# Designing a minibinder for a Morganella morganii transcriptional regulator

A target strand offers backbone hydrogen bonds, but water can make these too, and a binder that displaces the water must also suit the oily and charged side chains nearby. That is the problem posed by this site on a helix-turn-helix transcriptional regulator from Morganella morganii.

Target sequence: MTFADRLNLAMKMRGFTQVELAEAADMAQPSIWKLTSGKAKSSRKIVEISNALRVDPVWLSTGEGDVPDFLKSDKAKDGIPVKDFKPREVAEWDSSTPLDDDEVEVPYYKSIELAAGNGCNGGSDNNGYKLRFSRSTLRRYGISPKDVASFPVHGNSMEPIIPNGTTVFVNRGDKRIVDGGIYFIEQDGLLRIKLLYRQPGKLIIKSYNSVDFPDEEADPETVKIVGRVFNISVMLI

Starting minibinder: QAIRFSFFLEEFSDDYMREVAEELDEFEPLASFTSENGYRYVAVRDEDGDLYLFILDGDELVGLLPPFRQ

The predicted pose of the binder on its target:
Amino acid sequence: MTFADRLNLAMKMRGFTQVELAEAADMAQPSIWKLTSGKAKSSRKIVEISNALRVDPVWLSTGEGDVPDFLKSDKAKDGIPVKDFKPREVAEWDSSTPLDDDEVEVPYYKSIELAAGNGCNGGSDNNGYKLRFSRSTLRRYGISPKDVASFPVHGNSMEPIIPNGTTVFVNRGDKRIVDGGIYFIEQDGLLRIKLLYRQPGKLIIKSYNSVDFPDEEADPETVKIVGRVFNISVMLI
Amino acid sequence: QAIRFSFFLEEFSDDYMREVAEELDEFEPLASFTSENGYRYVAVRDEDGDLYLFILDGDELVGLLPPFRQ
Repeated sequence: MTFADRLNLAMKMRGFTQVELAEAADMAQPSIWKLTSGKAKSSRKIVEISNALRVDPVWLSTGEGDVPDFLKSDKAKDGIPVKDFKPREVAEWDSSTPLDDDEVEVPYYKSIELAAGNGCNGGSDNNGYKLRFSRSTLRRYGISPKDVASFPVHGNSMEPIIPNGTTVFVNRGDKRIVDGGIYFIEQDGLLRIKLLYRQPGKLIIKSYNSVDFPDEEADPETVKIVGRVFNISVMLI
Repeated sequence: QAIRFSFFLEEFSDDYMREVAEELDEFEPLASFTSENGYRYVAVRDEDGDLYLFILDGDELVGLLPPFRQ
């Protein structure tokens, strides 16, 4: 990649026009155009440009050094490291309100450490983090309430079907792979939501957003099935 | 006022998706949001009062999630 290539990429990924970048870096817009077009190969304002774009100036100028987050490996983009998992804050319902006959409480896990300790028994850190779910809905699908857990969605690999910022409901009692099923999995220290397909001696891992997240092949022994995703919860206006 | 909606992740046939897509205007929209990538997520109600989630890319129905029975 040339300097102009890195500059154009960073502007695209950070959502800057030439005018906006010129203003942020205190430069004339024609000076930005010379850099983006490749007519100028360097700038004495490299630090200001890099700060505005939130990239390392060594990377922008040379392609070396700390790469920006939008160029990090697809594995890091397509999942959350177990140790870095920070669940979204869930607005607390009025937990003092009694459950009616068609409601059950299900745990909301803040981190995989609680779920990995035994998804069913890791409830000590989820005090005050309860979501109510319809008992009739669970009965319709033959799902035991004790096996249900909910998790916030981070990333867009399952877009458009499962968008970033929703909550998924996982049946931890259902770990059998049915081709085309949606699963919450742990792989190489990452939590991921994927479509799974079996093939002889291997597992095919697919995303609904296949353009940005191509199909993968994995050794089945390297993939831990947390459970089958069966429901999403969205906040709409 | 934001309202929480729940939908099942259940596979519909392509034929059923096409049938629904031909009659989108027969569903009553209740609430929606637009994702950062421009997909529109619309909670709708059919004639029988059943709720569905429509997922739209412009005018095209690209996803449909089954009713949440209340």

All structures and outcomes here come from computation, with none measured by experiment. Each step mutates the best design so far, and its mutations are carried forward only where stated. Residues numbered up to 70 are the binder's, and higher numbers are the target's.

## The first strand and its neighbors

What follows from R4H and Y41F, when Arg4 lies against target Met235, and Tyr41 touches Pro160 and Pro163 while hydrogen-bonding to the Pro160 backbone?

Predicted binding is greatly reduced, and the variant cannot be placed reliably. Phenylalanine lacks tyrosine's hydroxyl, so the lost hydrogen bond is a plausible cause, though His4 may contribute.

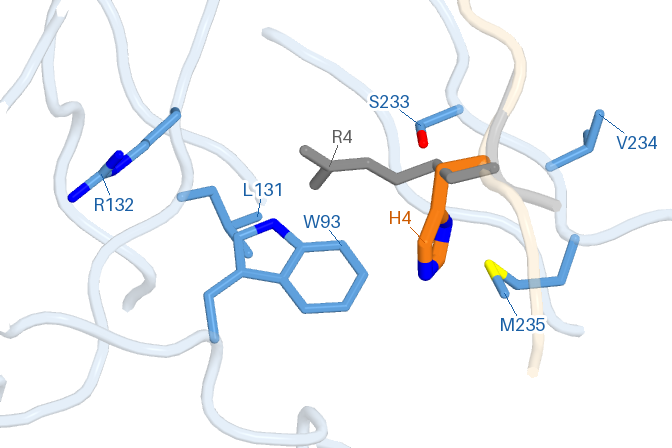
R4H is overlaid on the earlier pose near Ser233 and Met235, with the old side chain gray, the new one orange and target residues blue. The close-ups each come from a single predicted structure, whose polar contacts are dashed; the discussion ignores those that don't recur across predictions.

How do F7I, L9K, E10A and L65M fare? Phe7 pairs with the target strand and touches Val234, Leu9 sits among Ile162, Ile182, Val229, Phe230 and Ile232, Glu10 has no lasting contact, and Leu65 meets Ile232.

The variant is a far poorer predicted binder, with no dependable pose. Putting charged lysine into a hydrophobic pocket is the likeliest of several possible costs.

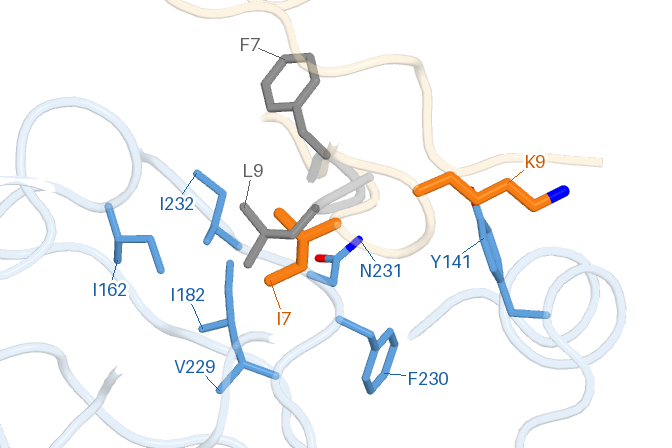
L9K and F7I are overlaid on the earlier pose near target Ile162, Ile182 and Ile232.

What about Q1L with L9W, where Gln1 grazes target Leu236 and Ile237, and Leu9 occupies that pocket?

The predicted effect is strongly negative, and again no clear pose emerges. Tryptophan is hydrophobic but may be too large for the pocket.

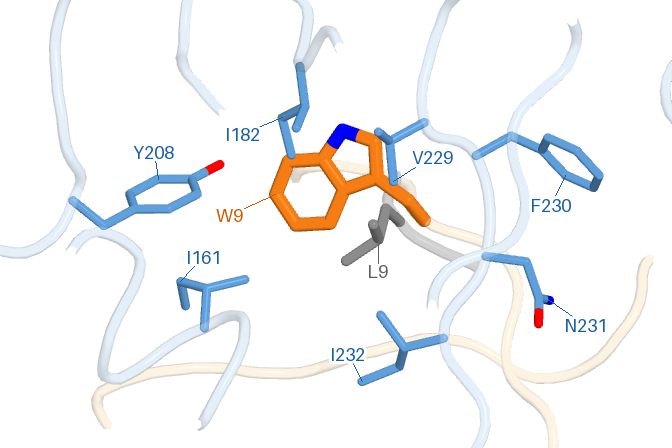
L9W is overlaid on the earlier pose among target Ile182, Tyr208 and Phe230.

What do I3R and N37S do, given that Ile3 pairs with the backbone of target Leu236 and Asn37 rests on and hydrogen-bonds to Glu159?

Predicted binding is improved, and both mutations are kept. Arg3 and Ser37 preserve those hydrogen bonds, while Ser35 loses its own to Glu159. The contacts do not explain the gain.

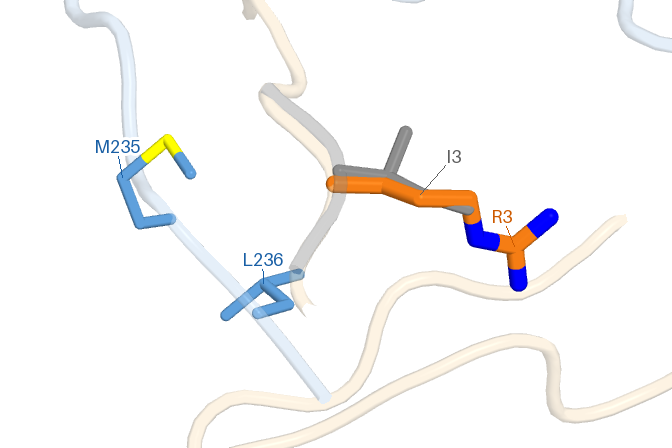
I3R is shown beside target Met235 and Leu236.

## The sheet face and the tail

How does the design respond to E28F, A43L and Q70F? Glu28 has no regular partner, Ala43 brushes target Leu236, and the Gln70 backbone hydrogen-bonds to Thr137.

It is predicted to bind worse. Phe28 finds no partner, Leu43 reaches Leu236, and Phe70 meets Ser134. The binder shifts, parting Phe33 from Leu236 and Phe68 from Tyr141, so the added bulk may displace useful packing.

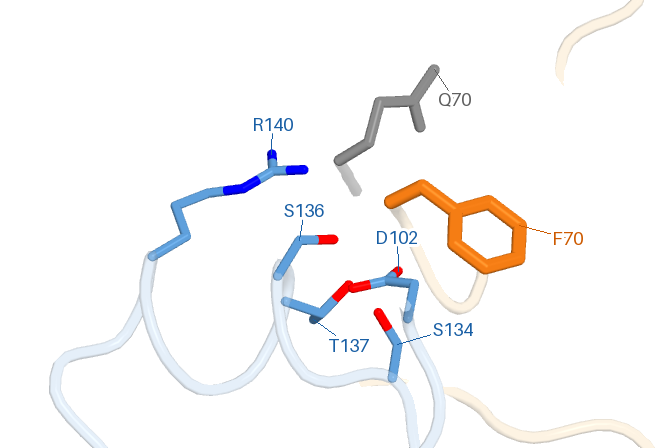
Q70F is shown near target Ser134, Thr137 and Arg140.

What comes of R3L, S35D and F68S? Arg3 pairs with target Leu236, Ser35 skims Glu159, and Phe68 covers a patch including Phe133, Thr137, Tyr141 and Phe230.

The variant is expected to be a weaker binder. Leu3 keeps the backbone pairing, Ser68 trades the packing for a hydrogen bond to Asn231, and Asp35 sits near Glu159. Repulsion between these two acids probably contributes.

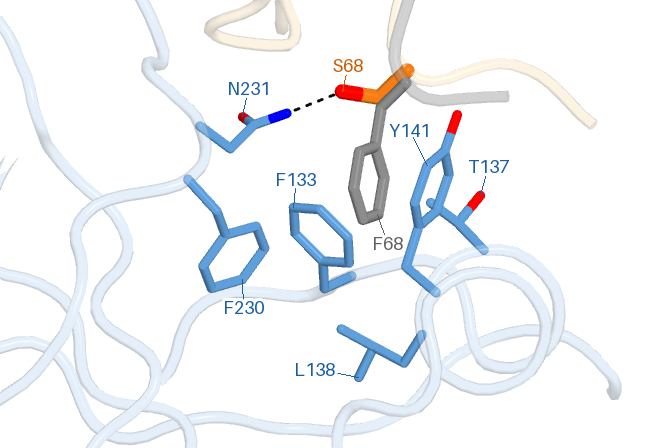
F68S is shown with target Phe133, Tyr141 and Asn231.

What happens with A2K, F27L, A31R and L53I? Ala31 nestles against target Leu236 and Ile237, Ala2 and Leu53 lightly touch the same strand, and Phe27 has no stable contact.

Predicted binding is sharply reduced, leaving no trustworthy pose. Arginine may not fit where Ala31 sits, although the other mutations could also matter.

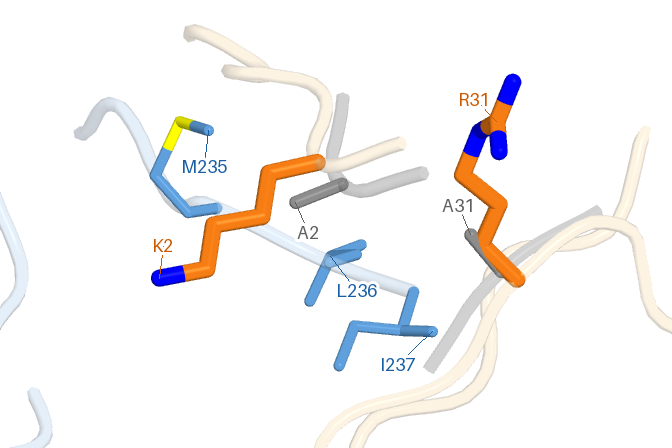
A2K and A31R are overlaid on the earlier pose by target Met235, Leu236 and Ile237.

## The pocket and the target loop

Where do L9Y and F27Y lead, with Leu9 in the target's pocket and Phe27 outside the interface?

The predicted effect is negative. Tyr9 keeps the backbone bond to Phe230, touches Ile161 and hydrogen-bonds to Tyr208, but loses Ile162 and Val229. Tyr27 stays unengaged, and Phe68 leaves Tyr141. Leucine seems to match the pocket's shape better.

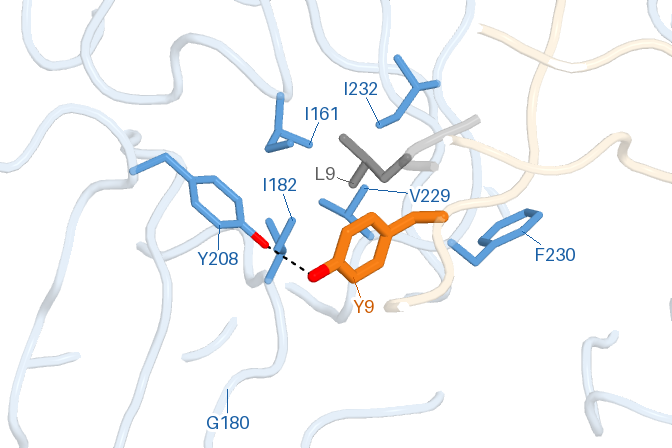
L9Y is shown among target Ile161, Ile182 and Tyr208.

What is the effect of L24F and I55L, when Leu24, in the binder's helix, has no lasting target contact and Ile55 rests on Pro160 and Ile161?

The design is predicted to bind far worse. Neither position changes partners, yet the pose moves. The contacts offer no explanation, though altered packing within the binder is possible.

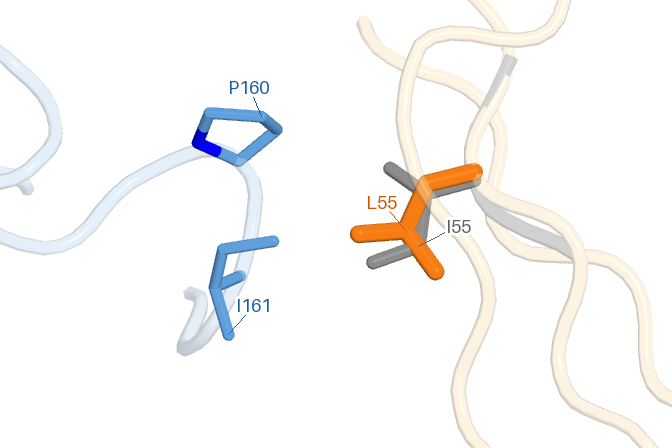
I55L is shown against target Pro160 and Ile161.

## The paired strands and flanking loops

How do S6N, P67G and R69P play out? Ser6 hydrogen-bonds to target Asn231, Pro67 has no regular partner, and the Arg69 backbone bonds to Thr137.

The result is a better predicted binder, and all three carry forward. Asn6 keeps its bond and also leans on Ser233, Gly67 stays free, and Pro69 grazes Arg140. The pose shifts, and Phe68 loses Tyr141 and Asn231. Either the added strand contact or a reshaped tail could be responsible.

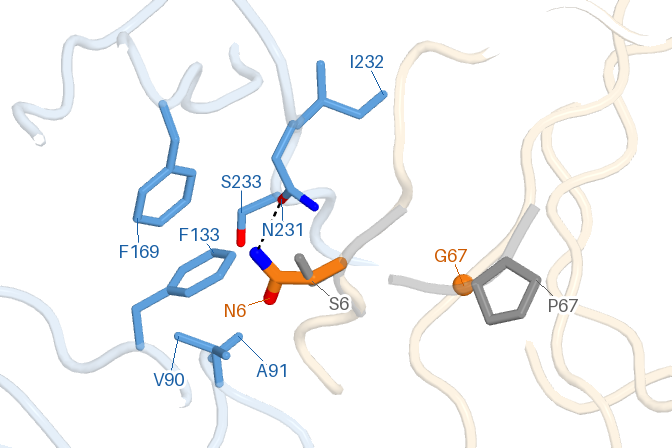
S6N and P67G are shown near target Phe133, Asn231 and Ser233.

What results from F5L, A31P, D48N and L65Q? Phe5 pairs with target Val234 and touches Leu236, Ala31 meets Leu236 and Ile237, Asp48 is unengaged, and Leu65 lies on Ile232.

Predicted binding is much reduced, despite added contacts from Phe7, Phe33 and Ser35. Leu5 and Pro31 keep their partners, Asn48 has none, and Gln65 only brushes Ile161. Proline, lacking a backbone NH, may disturb the second strand, and glutamine may suit this oily surface poorly.

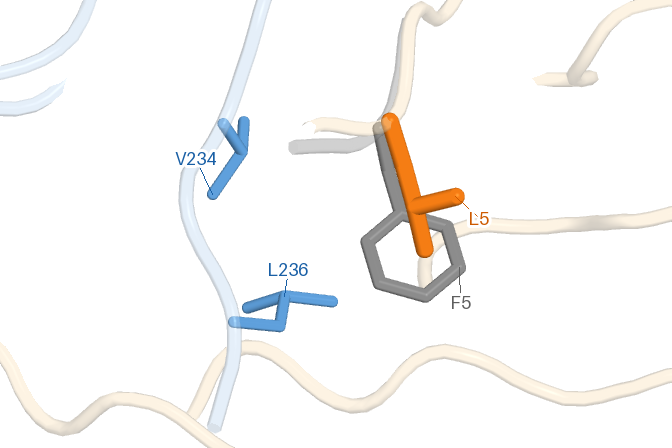
F5L is shown with target Val234 and Leu236.

What do R4N, A31G and S35D bring? Arg4 hydrogen-bonds to target Ser233 and touches Met235, Ala31 sits against Leu236 and Ile237, and Ser35 skims Glu159.

The variant is a poorer predicted binder. Asn4 retains only Met235, Gly31 hardly reaches its partners, and Asp35 again faces Glu159. Charge repulsion and the missing methyl group are both plausible costs.

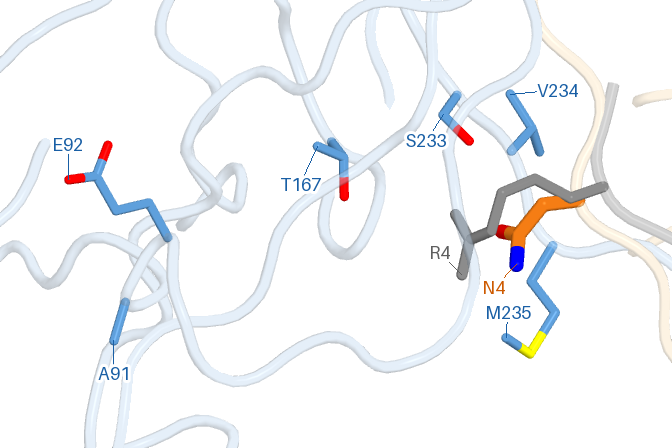
R4N is shown near target Ser233 and Met235.

How do F33M and F68T compare with the best design so far, in which Phe33 touches target Leu236 and Phe68 touches Phe133 and Thr137?

The predicted effect is positive, and both are retained. Met33 spans Val234 and Leu236, while Thr68 keeps Thr137 and hydrogen-bonds to Asn231, although Leu65 loses Ile232. Methionine's flexibility may help, as may threonine's ability to pack and bond at once.

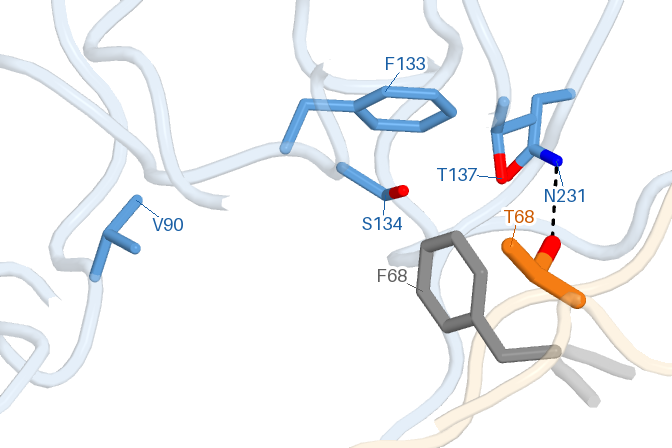
F68T is shown with target Phe133, Thr137 and Asn231.

What about F5R and S37N, where Phe5 pairs with target Val234 and rests on Leu236, and Ser37 hydrogen-bonds to Glu159?

The design is predicted to bind worse. Those contacts persist, Asn37 adds packing against Glu159, and Phe7 reaches Leu236, so the cause is unclear. A charge beside Leu236 may be costly, and S37N also undoes half of an earlier favorable step.

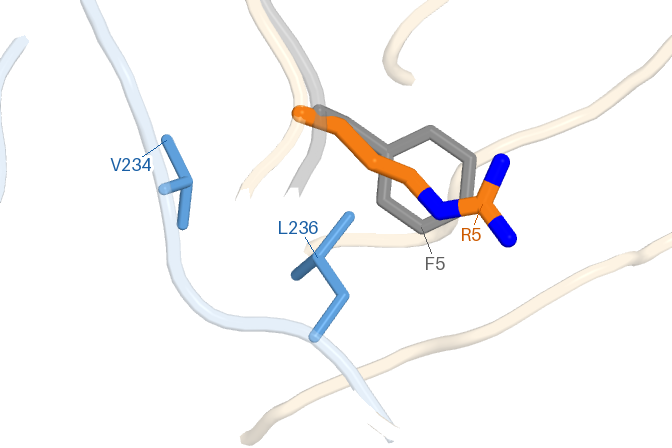
F5R is shown beside target Val234 and Leu236.

What follows from Q1S, R4N, F8S and E11I? Gln1 grazes the target's last residues, Arg4 contacts Trp93, Ser233 and Met235, Phe8 lies on Thr137 and Tyr141, and Glu11 has no stable contact.

This variant is expected to be a stronger binder and becomes the best design so far. Ser1 remains peripheral, Asn4 hydrogen-bonds to Ser233, and Ser8 bonds to Tyr141 and, through its backbone, Asn231. Ile11 settles on Ile161 and Tyr208. The new packing and polar bonds probably share the credit. R4N also appears in a losing step, so its own effect is unresolved.

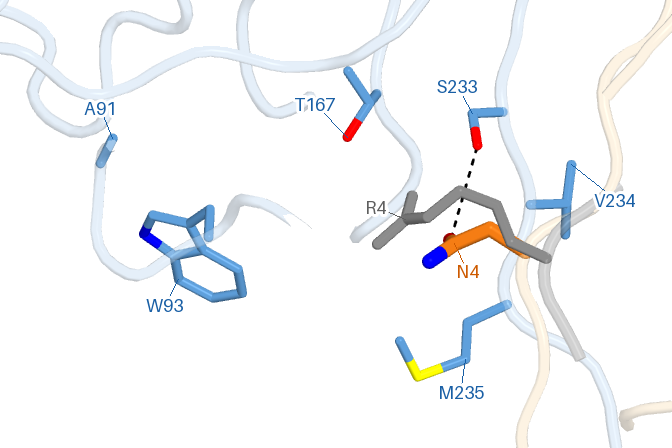
R4N is shown with target Trp93, Ser233 and Met235.

How do R3L, I11W, L53I and P69L fare? Arg3 pairs with target Leu236, Ile11 touches Ile161 and Tyr208, Leu53 brushes Leu236, and Pro69 rests on Ser134.

The predicted effect is strongly negative. Leu3 and Trp11 keep their partners, Ile53 stays marginal, and Leu69 only grazes Trp93. The binder moves, separating Leu9 from Ile162 and Thr68 from Thr137 and Asn231. Bulky tryptophan or a looser tail may cause the shift.

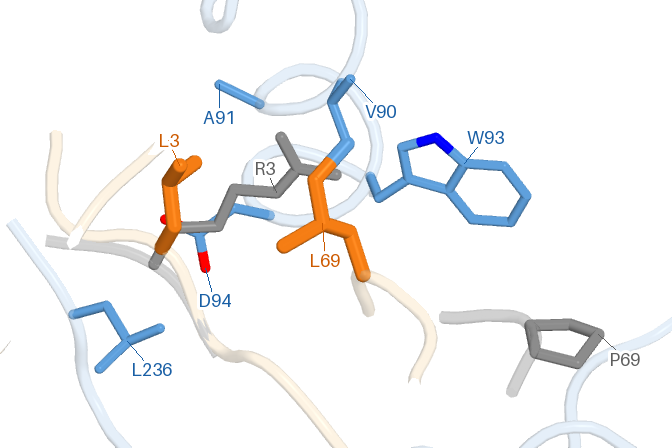
R3L and P69L are shown with target Trp93 and Leu236.

## The whole interface

The best design overall comes from the step that adds Q1S, R4N, F8S and E11I, and it also carries I3R, N6 from S6N, F33M, N37S, P67G, F68T and R69P. It is predicted to bind far better than the start, with a confidently modelled interface.

Final sequence: SARNFNFSLEIFSDDYMREVAEELDEFEPLASMTSESGYRYVAVRDEDGDLYLFILDGDELVGLLPGTPQ

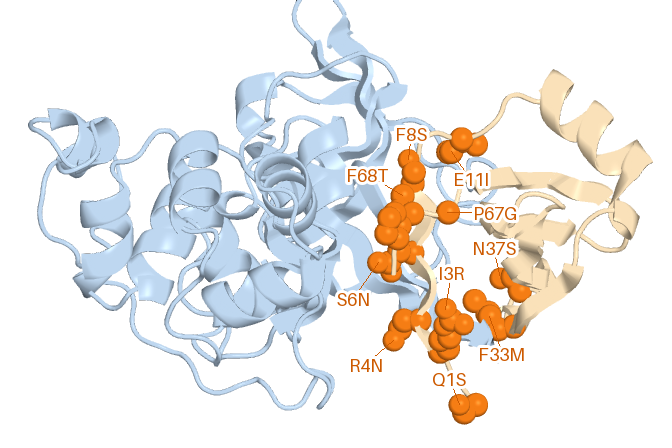
The final complex shows the target in pale blue and the binder in pale orange, with side chains that differ from the start as orange spheres.

The predictions favor a binder that pairs its backbone with target residues Phe230 to Ile237 through positions 3, 5, 7, 9 and 32. Side-chain preferences are inferences, since no mutation is tested alone. Hydrophobic groups of fitting size appear central: leucine at 9 in the pocket, isoleucine at 11 beside it, phenylalanines at 5 and 7, and small Ala31 and flexible Met33 by target Leu236. Tyr39, Tyr41, Ile55 and Val62 surround target Pro160, with Tyr41 also bonding to its backbone.

At the polar margins, the predictions favor short hydrogen-bonding side chains: Asn4 and Asn6 for target Ser233, Ser8 for Tyr141, Ser37 for Glu159, and Thr68 for Asn231. Glu10 adds a salt bridge to target Arg140. They disfavor charged or large aromatic residues at 9, an acid at 35, and replacements for Phe5 or Ala31.